# Mutational analysis of a minibinder against an S4 domain protein

A methionine marks the binding site, lying on a helix among arginines and small hydrophobic residues, near a loop that carries a glutamate. The target is an RNA-binding S4 domain-containing protein from the Terrabacteria group, and the binder is a helical minibinder of 88 residues. All structures and binding effects described here come from computation, and none has been measured in a laboratory.

Target sequence: MRVDKYLQISQLVRRRVMAQRLCDAGRIQINERRAKPAAPVAVGDVLDVNLGERRLRVRVLHLPASPREAARTAPFEILDQERTGRWP

Starting binder sequence: ELELLLDLIDILFKDPDFDENSLHALIDIAKNAKDLKERKKALKKVDVKKYKPKKKKSKDELKKELKEIAKKKPDFLDYLMSQIIRIA

Co-folded model of the target and the binder:
């Protein structure tokens, strides 16, 4: 699954086009390496997601087939989180 | 960072489902808040999804106001980044 789709379907970034732009800006890493929008995501991967004041480090638990599946069972676990606001 | 924010605004305005009122609310909060503490307080009081500005501003006017915020309040850019991604 492409990382831009994974970010969108997991609700980390709601719009796929924005996920693509964030990848191009160097805001997304897979296993500490900068990820292009098409970069593949696998279970067990560690994502670093830099959303400005909100920064997340997550481990991929599964690749959801639909947004409903992502809502029922969290597709990632939070390993580290920086910022004062809450992430849903 | 400013360049990324301007690109994110362009992306949002190309989406016919995007409610630009949320962006108006975020920018108005950033313009009017004295510091980052006040912007957090103001954001809690305003439902950005239901915000109705007195005057609609064009995309170019909103981008111009964002550029002014970057000059006067550069510490607000990370906050605006996270909030723009959240409302998208």
């Amino acid at each position: 699954m492409r990382v831009d789709k994974y970010l969108q379907i997991s609700q980390l970034v709601r719009r796929r086009v924005m996920a693509q732009r964030l990848c191009d800006a160097g805001r997304i890493q897979i296993n500490e390496r900068r990820a292009k929008p098409a970069a593949p995501v696998a279970v067990g991967d560690v994502l670093d997601v830099n959303l400005g004041e909100r920064r997340l480090r997550v481990r991929v638990l599964h690749l959801p087939a639909s947004p409903r599946e992502a809502a029922r069972t969290a597709p990632f676990e939070i390993l580290d989180q920086e910022r004062t606001g809450r992430w849903p | 960072e400013l360049e990324l924010l301007l690109d994110l605004i362009d992306i949002l305005f190309k989406d016919p489902d995007f409610d630009e009122n949320s962006l108006h609310a975020l920018i108005d909060i950033a313009k009017n808040a004295k510091d980052l503490k006040e912007r957090k307080k103001a954001l809690k009081k305003v439902d950005v999804k239901k915000y109705k500005p007195k005057k609609k501003k064009s995309k170019d006017e909103l981008k111009k106001e964002l550029k002014e915020i970057a000059k006067k309040k550069p510490d607000f850019l990370d906050y605006l980044m996270s909030q723009i991604i959240r409302i998208a």

In the starting model, binder helix 1 lies against target Val17, Met18, Arg21 and Ala25, and its acidic residues Asp7 and Asp15, at or just beyond the helix, pair with target Arg21 and Arg15. Binder helix 5 meets target Leu22 and the loop from Leu51 to Glu53. All mutations are in the binder, and each trial is compared with the working design, the best one up to that point.

Trial 1. Leu8Phe + Ile29Val + Asp75Glu is predicted to improve binding greatly. In helix 1, Leu8 lies against target Met18 and Arg21, whereas Phe8 contacts Met18 and Leu22. The larger ring probably suits this hydrophobic pair. Positions 29 and 75 have no stable target contact before or after. Elsewhere, binder Asp78 gains a salt bridge to target Arg55 and binder Met81 reaches target Leu51, while binder Ile11 leaves target Arg21. This trial alone cannot divide the credit, and all three mutations enter the working design.

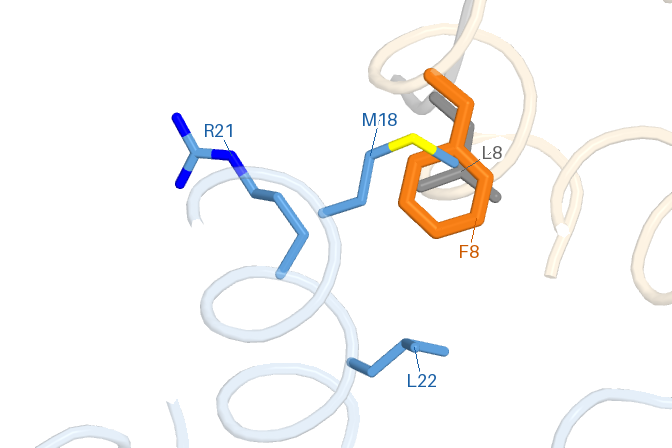
Leu8Phe is shown with the old side chain in gray, the new one in orange and target Met18, Arg21 and Leu22 in blue. Dashes in these pictures mark polar contacts in a single prediction; only those that persist from model to model count as bonds in the text.

Trial 2. Ile85Leu leaves predicted binding about the same. This helix 5 position keeps its contacts with target Leu22 and Leu51 and adds Met18. Either isomer appears to fill the hydrophobic patch adequately, and Ile85 stays.

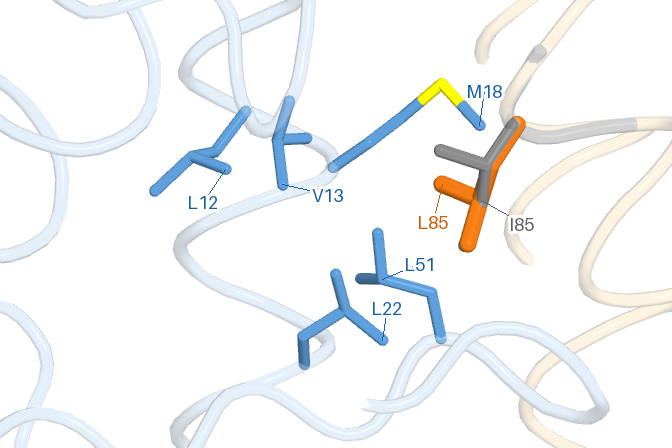
Ile85Leu is shown with target Val13, Met18, Leu22 and Leu51.

Trial 3. The calculation is essentially indifferent to Glu1Ala. The N-terminal glutamate forms a salt bridge with target Arg27, which alanine only grazes. An ion pair at a chain end may be too mobile and solvated to contribute much. The mutation is not adopted.

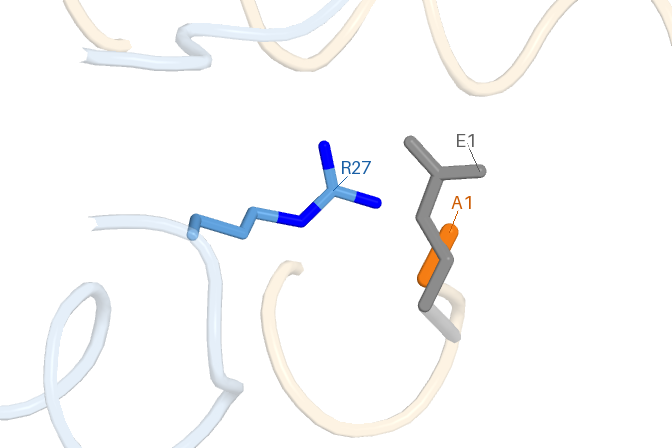
Glu1Ala is shown with target Arg27.

Trial 4. Gln83Met is about level with the working design by the score. Gln83, in helix 5, has no lasting target contact, and methionine just brushes target Trp87, while binder Lys40 comes against target Gly85. These peripheral contacts seem to add little, and Gln83 remains.

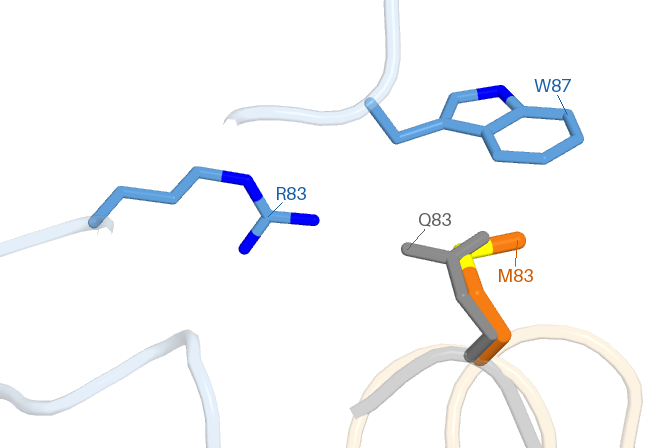
Gln83Met is shown with target Arg83 and Trp87.

Trial 5. Arg39Ile is favored by the calculation. This helix 3 arginine pairs with target Glu53 in the starting model, but it has no stable contact in the working design, and neither does isoleucine. The backbone of binder Ile87 gains a hydrogen bond to target Arg15. Binder Asp15 and Ala88 lose packing against that arginine, and Ala88 also leaves target Met18. The contacts do not clearly explain the gain, which may be indirect. Ile39 is carried forward.

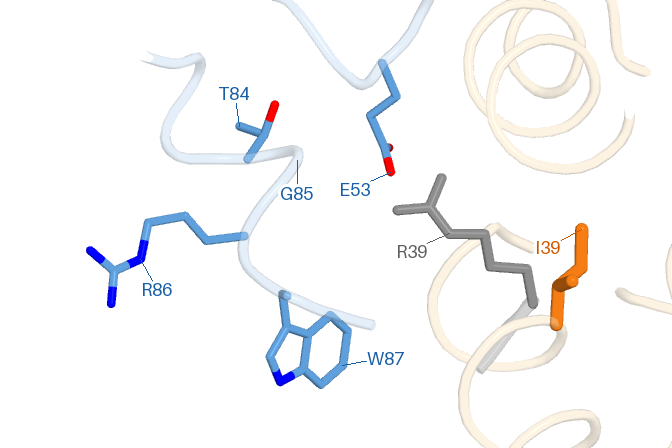
Arg39Ile is shown with target Glu53 and the segment from Thr84 to Trp87.

Trial 6. Phe8Leu gives a much poorer predicted binder. Leucine keeps the contact with target Met18 but not with Leu22. Binder Leu12 and Ile87 lose their interactions with target Arg15, and binder Met81 leaves target Leu51. New packing by binder Leu4, Asp7 and Asp15 against target arginines does not compensate. This reversion isolates position 8 and suggests that the ring, by spanning Met18 and Leu22, supplies much of the gain in trial 1. Phe8 is retained.

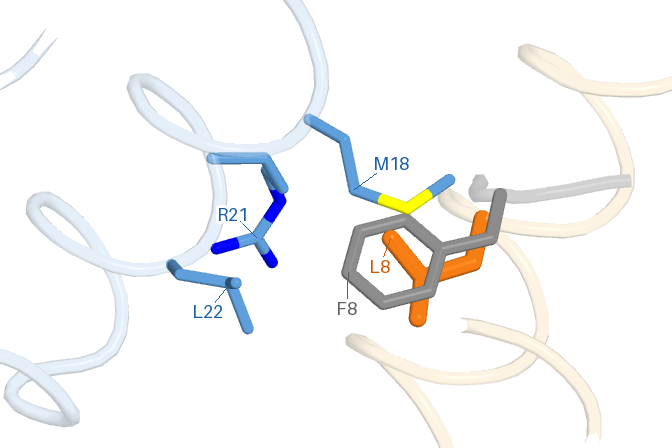
Phe8Leu is shown with target Met18, Arg21 and Leu22.

Trial 7. Lys40Leu + Asp78Gln + Arg86Asn is inferior by the score. Lys40, in helix 3, gives up a salt bridge with target Glu53 for a leucine contact with target Trp87. In helix 5, Gln78 keeps the backbone hydrogen bond to target Glu53 and adds a hydrogen bond to Thr84, but loses the Arg55 salt bridge and the packing on Gly52 and Glu53. Asn86 bonds to the backbone of target Leu12 and Arg14, while binder Met81 leaves target Arg27 and Leu51. The lost charge pairs are a plausible cause, though no single mutation can be blamed, and the set is dropped.

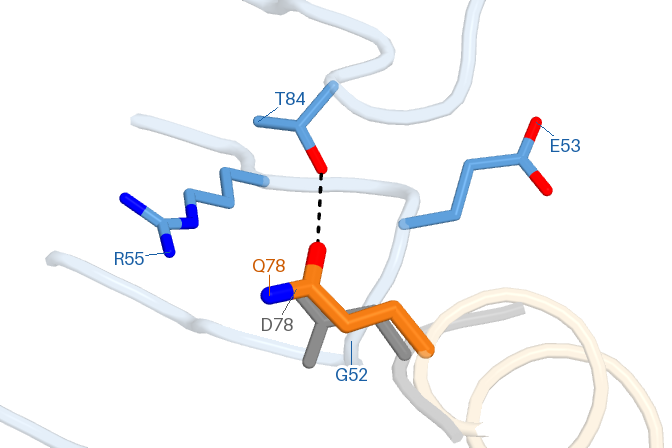
Asp78Gln is shown with target Gly52, Glu53, Arg55 and Thr84.

Trial 8. Asp35Ser has no appreciable effect on predicted binding. Neither residue at this loop position engages the target, so the charge is probably unimportant to the interface. The working design is unchanged.

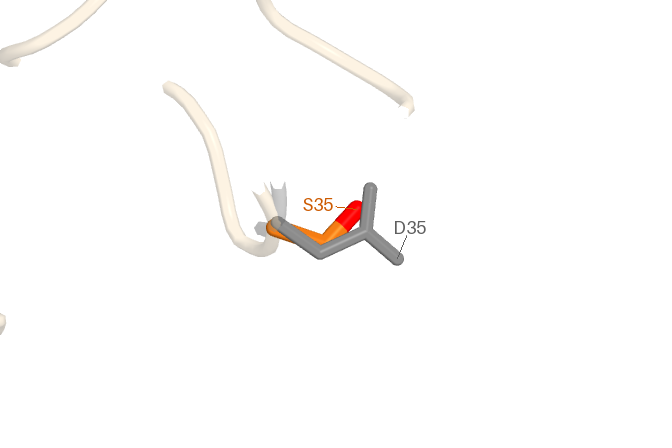
Asp35Ser is shown, with no target residue near enough to draw.

Trial 9. Glu1Lys + Phe8Ser + Ser82Pro is strongly disfavored by the calculation. The complex cannot be modelled with confidence, so only the former contacts offer guidance. Lysine puts a positive charge where glutamate paired with target Arg27, and serine removes the ring from target Met18 and Leu22. Proline, which lacks an amide hydrogen, could distort helix 5 where Ser82 makes a backbone hydrogen bond with target Leu51. Any of these may contribute, and none is kept.

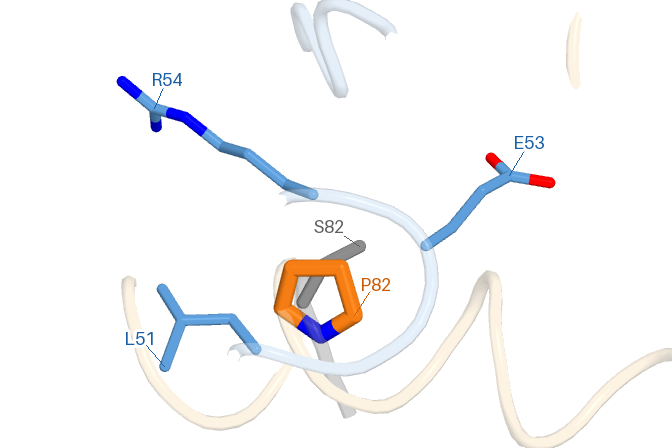
Ser82Pro is shown with target Leu51, Glu53 and Arg54.

Trial 10. Lys14Ala is neither superior nor inferior by the score. Although position 14 belongs to helix 1, neither side chain holds a contact with the target, which probably explains the tolerance. Lys14 stays.

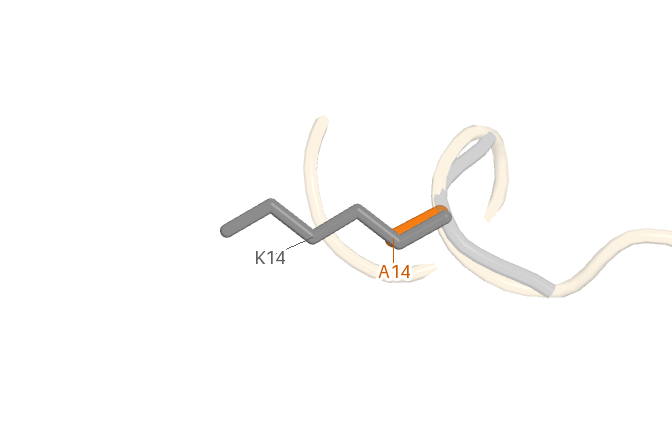
Lys14Ala is shown, with no target residue in drawing range.

Trial 11. Lys44Asp is predicted to impair binding. The helix 3 lysine makes no stable target contact, and aspartate only skims target Arg86 and Pro88. Binder Ser82 loses its packing on target Glu53 and binder Ile87 its hydrogen bond to target Arg15, although other contacts form with target Arg14, Arg15 and Arg21. The charge reversal may shift the binder indirectly, but the cause is unclear. It is not adopted.

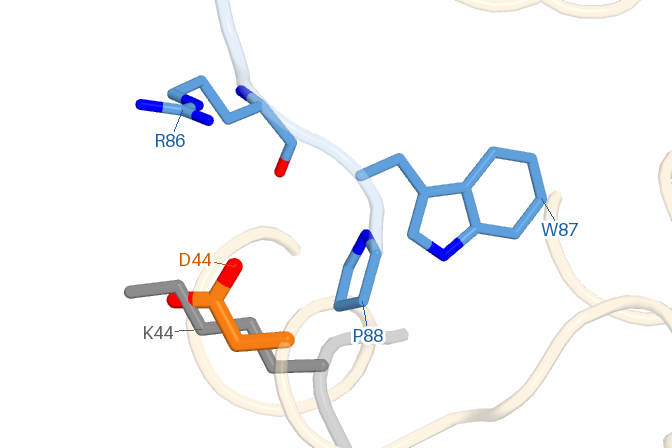
Lys44Asp is shown with target Arg86, Trp87 and Pro88.

Trial 12. Asp78Ile yields a poorer predicted binder. Isoleucine preserves both the packing on target Gly52 and Glu53 and the backbone hydrogen bond to Glu53. Only the salt bridge to target Arg55 disappears, which points to the value of the negative charge. Asp78 is retained.

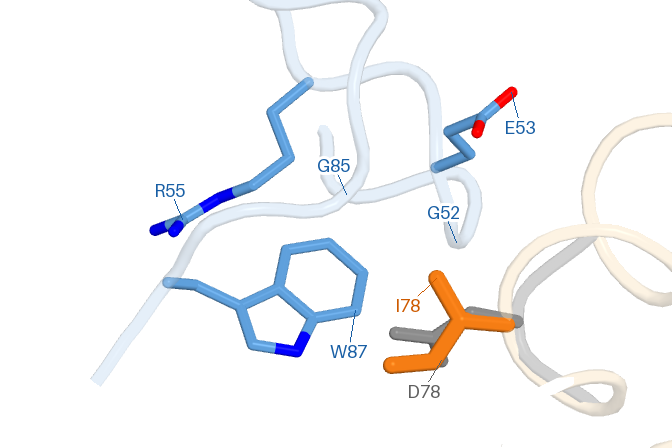
Asp78Ile is shown with target Gly52, Glu53 and Arg55.

Trial 13. Ile84Met + Ile85Leu + Ile87Tyr is far inferior by the score. Near the binder's C-terminus, Met84 loses a marginal contact with target Met18, while Leu85 touches target Met18, Leu22 and Leu51. Tyr87 lacks the backbone hydrogen bond to target Arg15 and merely grazes Arg14. Ile85Leu alone is neutral in the earlier design of trial 2, so the other mutations, or the combination, are the likelier cause. All three are discarded.

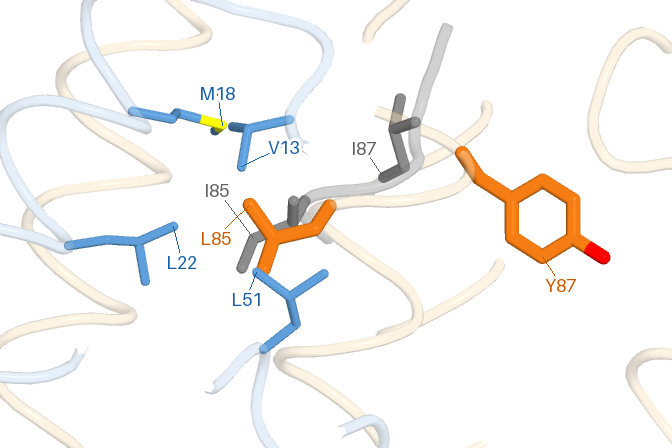
Ile85Leu and Ile87Tyr are shown with target Val13, Met18, Leu22 and Leu51.

Trial 14. The calculation disfavors Leu36Tyr. The helix 3 leucine scarcely reaches target Glu53, whereas tyrosine lies against it and forms a hydrogen bond. However, binder Ser82 loses its packing on that glutamate, and binder Ile87 loses its bond to target Arg15, even as binder Asp15 and Ala88 regain packing there. The bulky ring may make its new contact at the expense of the existing fit. Leu36 remains.

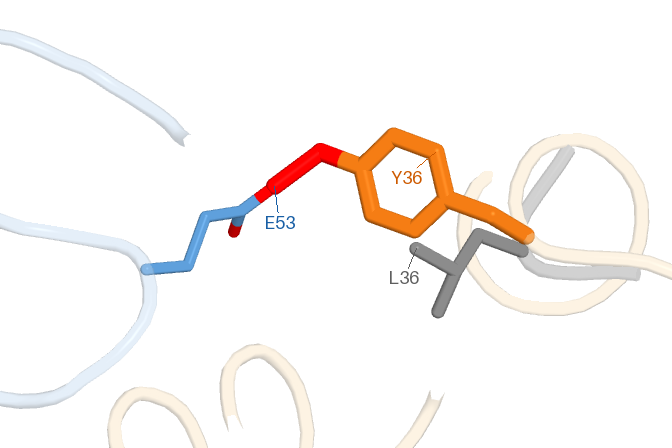
Leu36Tyr is shown with target Glu53.

Trial 15. Phe18Asp + Tyr79Glu + Met81Glu is predicted to impair binding severely. Loop residue 18 loses a faint contact with target Arg15. In helix 5, Glu79 replaces a ring resting on target Glu53 with a like charge. Glu81 forms a salt bridge with target Arg27 but gives up methionine's contact with Leu51. Binder Asp78 also loses target Arg55, binder Leu12 leaves target Met18, and binder Ser82 no longer pairs backbone to backbone with target Leu51. Repulsion and lost hydrophobic packing probably outweigh the new ion pair, and the set is rejected.

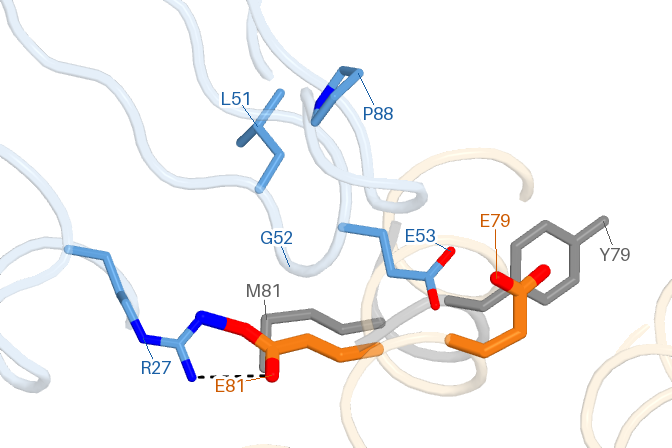
Met81Glu and Tyr79Glu are shown with target Arg27, Leu51, Gly52 and Glu53.

Trial 16. Leu4Asp gives a far poorer predicted binder. Leu4, early in helix 1, rests against target Arg21 and Ala25, and with aspartate no reliable binding arrangement emerges. Despite the nearby arginines, the position seems to need a nonpolar side chain, since a short carboxylate is costly to bury. Leu4 is kept.

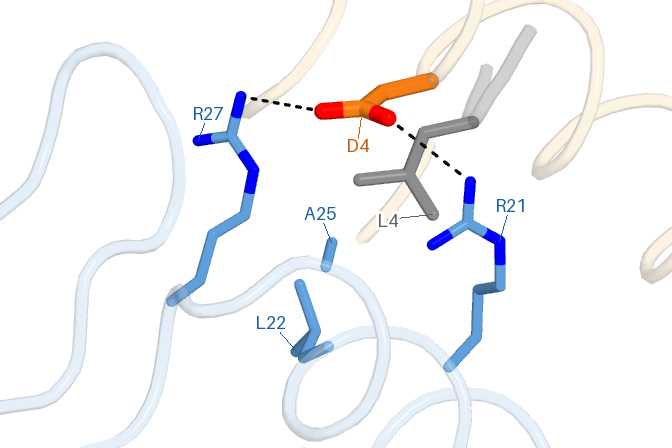
Leu4Asp is shown with target Arg21, Leu22, Ala25 and Arg27.

Trial 17. Asp78His is disfavored by the calculation. Histidine keeps the backbone hydrogen bond to target Glu53 but loses the packing on Gly52 and Glu53 and the salt bridge to Arg55. Glutamine, isoleucine and histidine all lack that salt bridge, making it the likeliest common explanation. Asp78 stays.

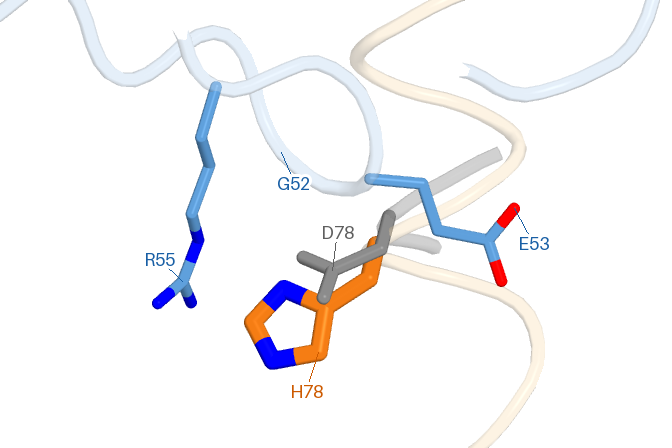
Asp78His is shown with target Gly52, Glu53 and Arg55.

The best design overall is that of trial 5, which carries Leu8Phe + Ile29Val + Arg39Ile + Asp75Glu. It is far superior to the start by the score, and its interface is predicted with confidence.

Final binder sequence: ELELLLDFIDILFKDPDFDENSLHALIDVAKNAKDLKEIKKALKKVDVKKYKPKKKKSKDELKKELKEIAKKKPEFLDYLMSQIIRIA

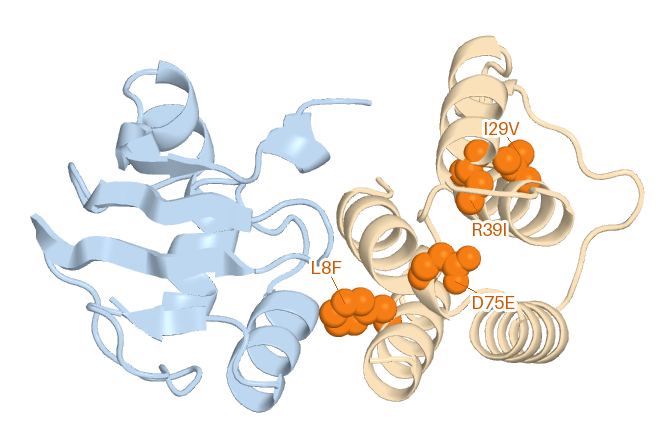
The final complex is shown with the target in pale blue, the binder in pale orange and the side chains that differ from the start as orange spheres.

For this target, the predictions favor a hydrophobic center bordered by matched charges. Binder position 8 prefers phenylalanine across target Met18 and Leu22, and position 4 a nonpolar residue such as leucine against target Arg21 and Ala25. Position 85 accepts isoleucine or leucine on target Leu22 and Leu51. Along the target loop, the calculation favors aspartate at binder position 78, paired with target Arg55, and the final model has binder Ser82 bonded backbone to backbone with target Leu51. Binder Lys40, Tyr79, Met81 and Ile87 also line the interface, but are changed only in combinations, so their individual worth is uncertain. Binder Ile11 and Leu12, and the salt bridges from binder Asp7 and Asp15 to target Arg21 and Arg15, are untested.

The predictions argue against a smaller side chain at binder position 8, an acid at 4 or 44, an uncharged residue at 78 and tyrosine at 36. With less certainty, they also argue against proline at 82 and acids at 79 and 81, despite the target's many arginines. The single substitutions tried at binder positions 1, 14, 35 and 83 make little predicted difference.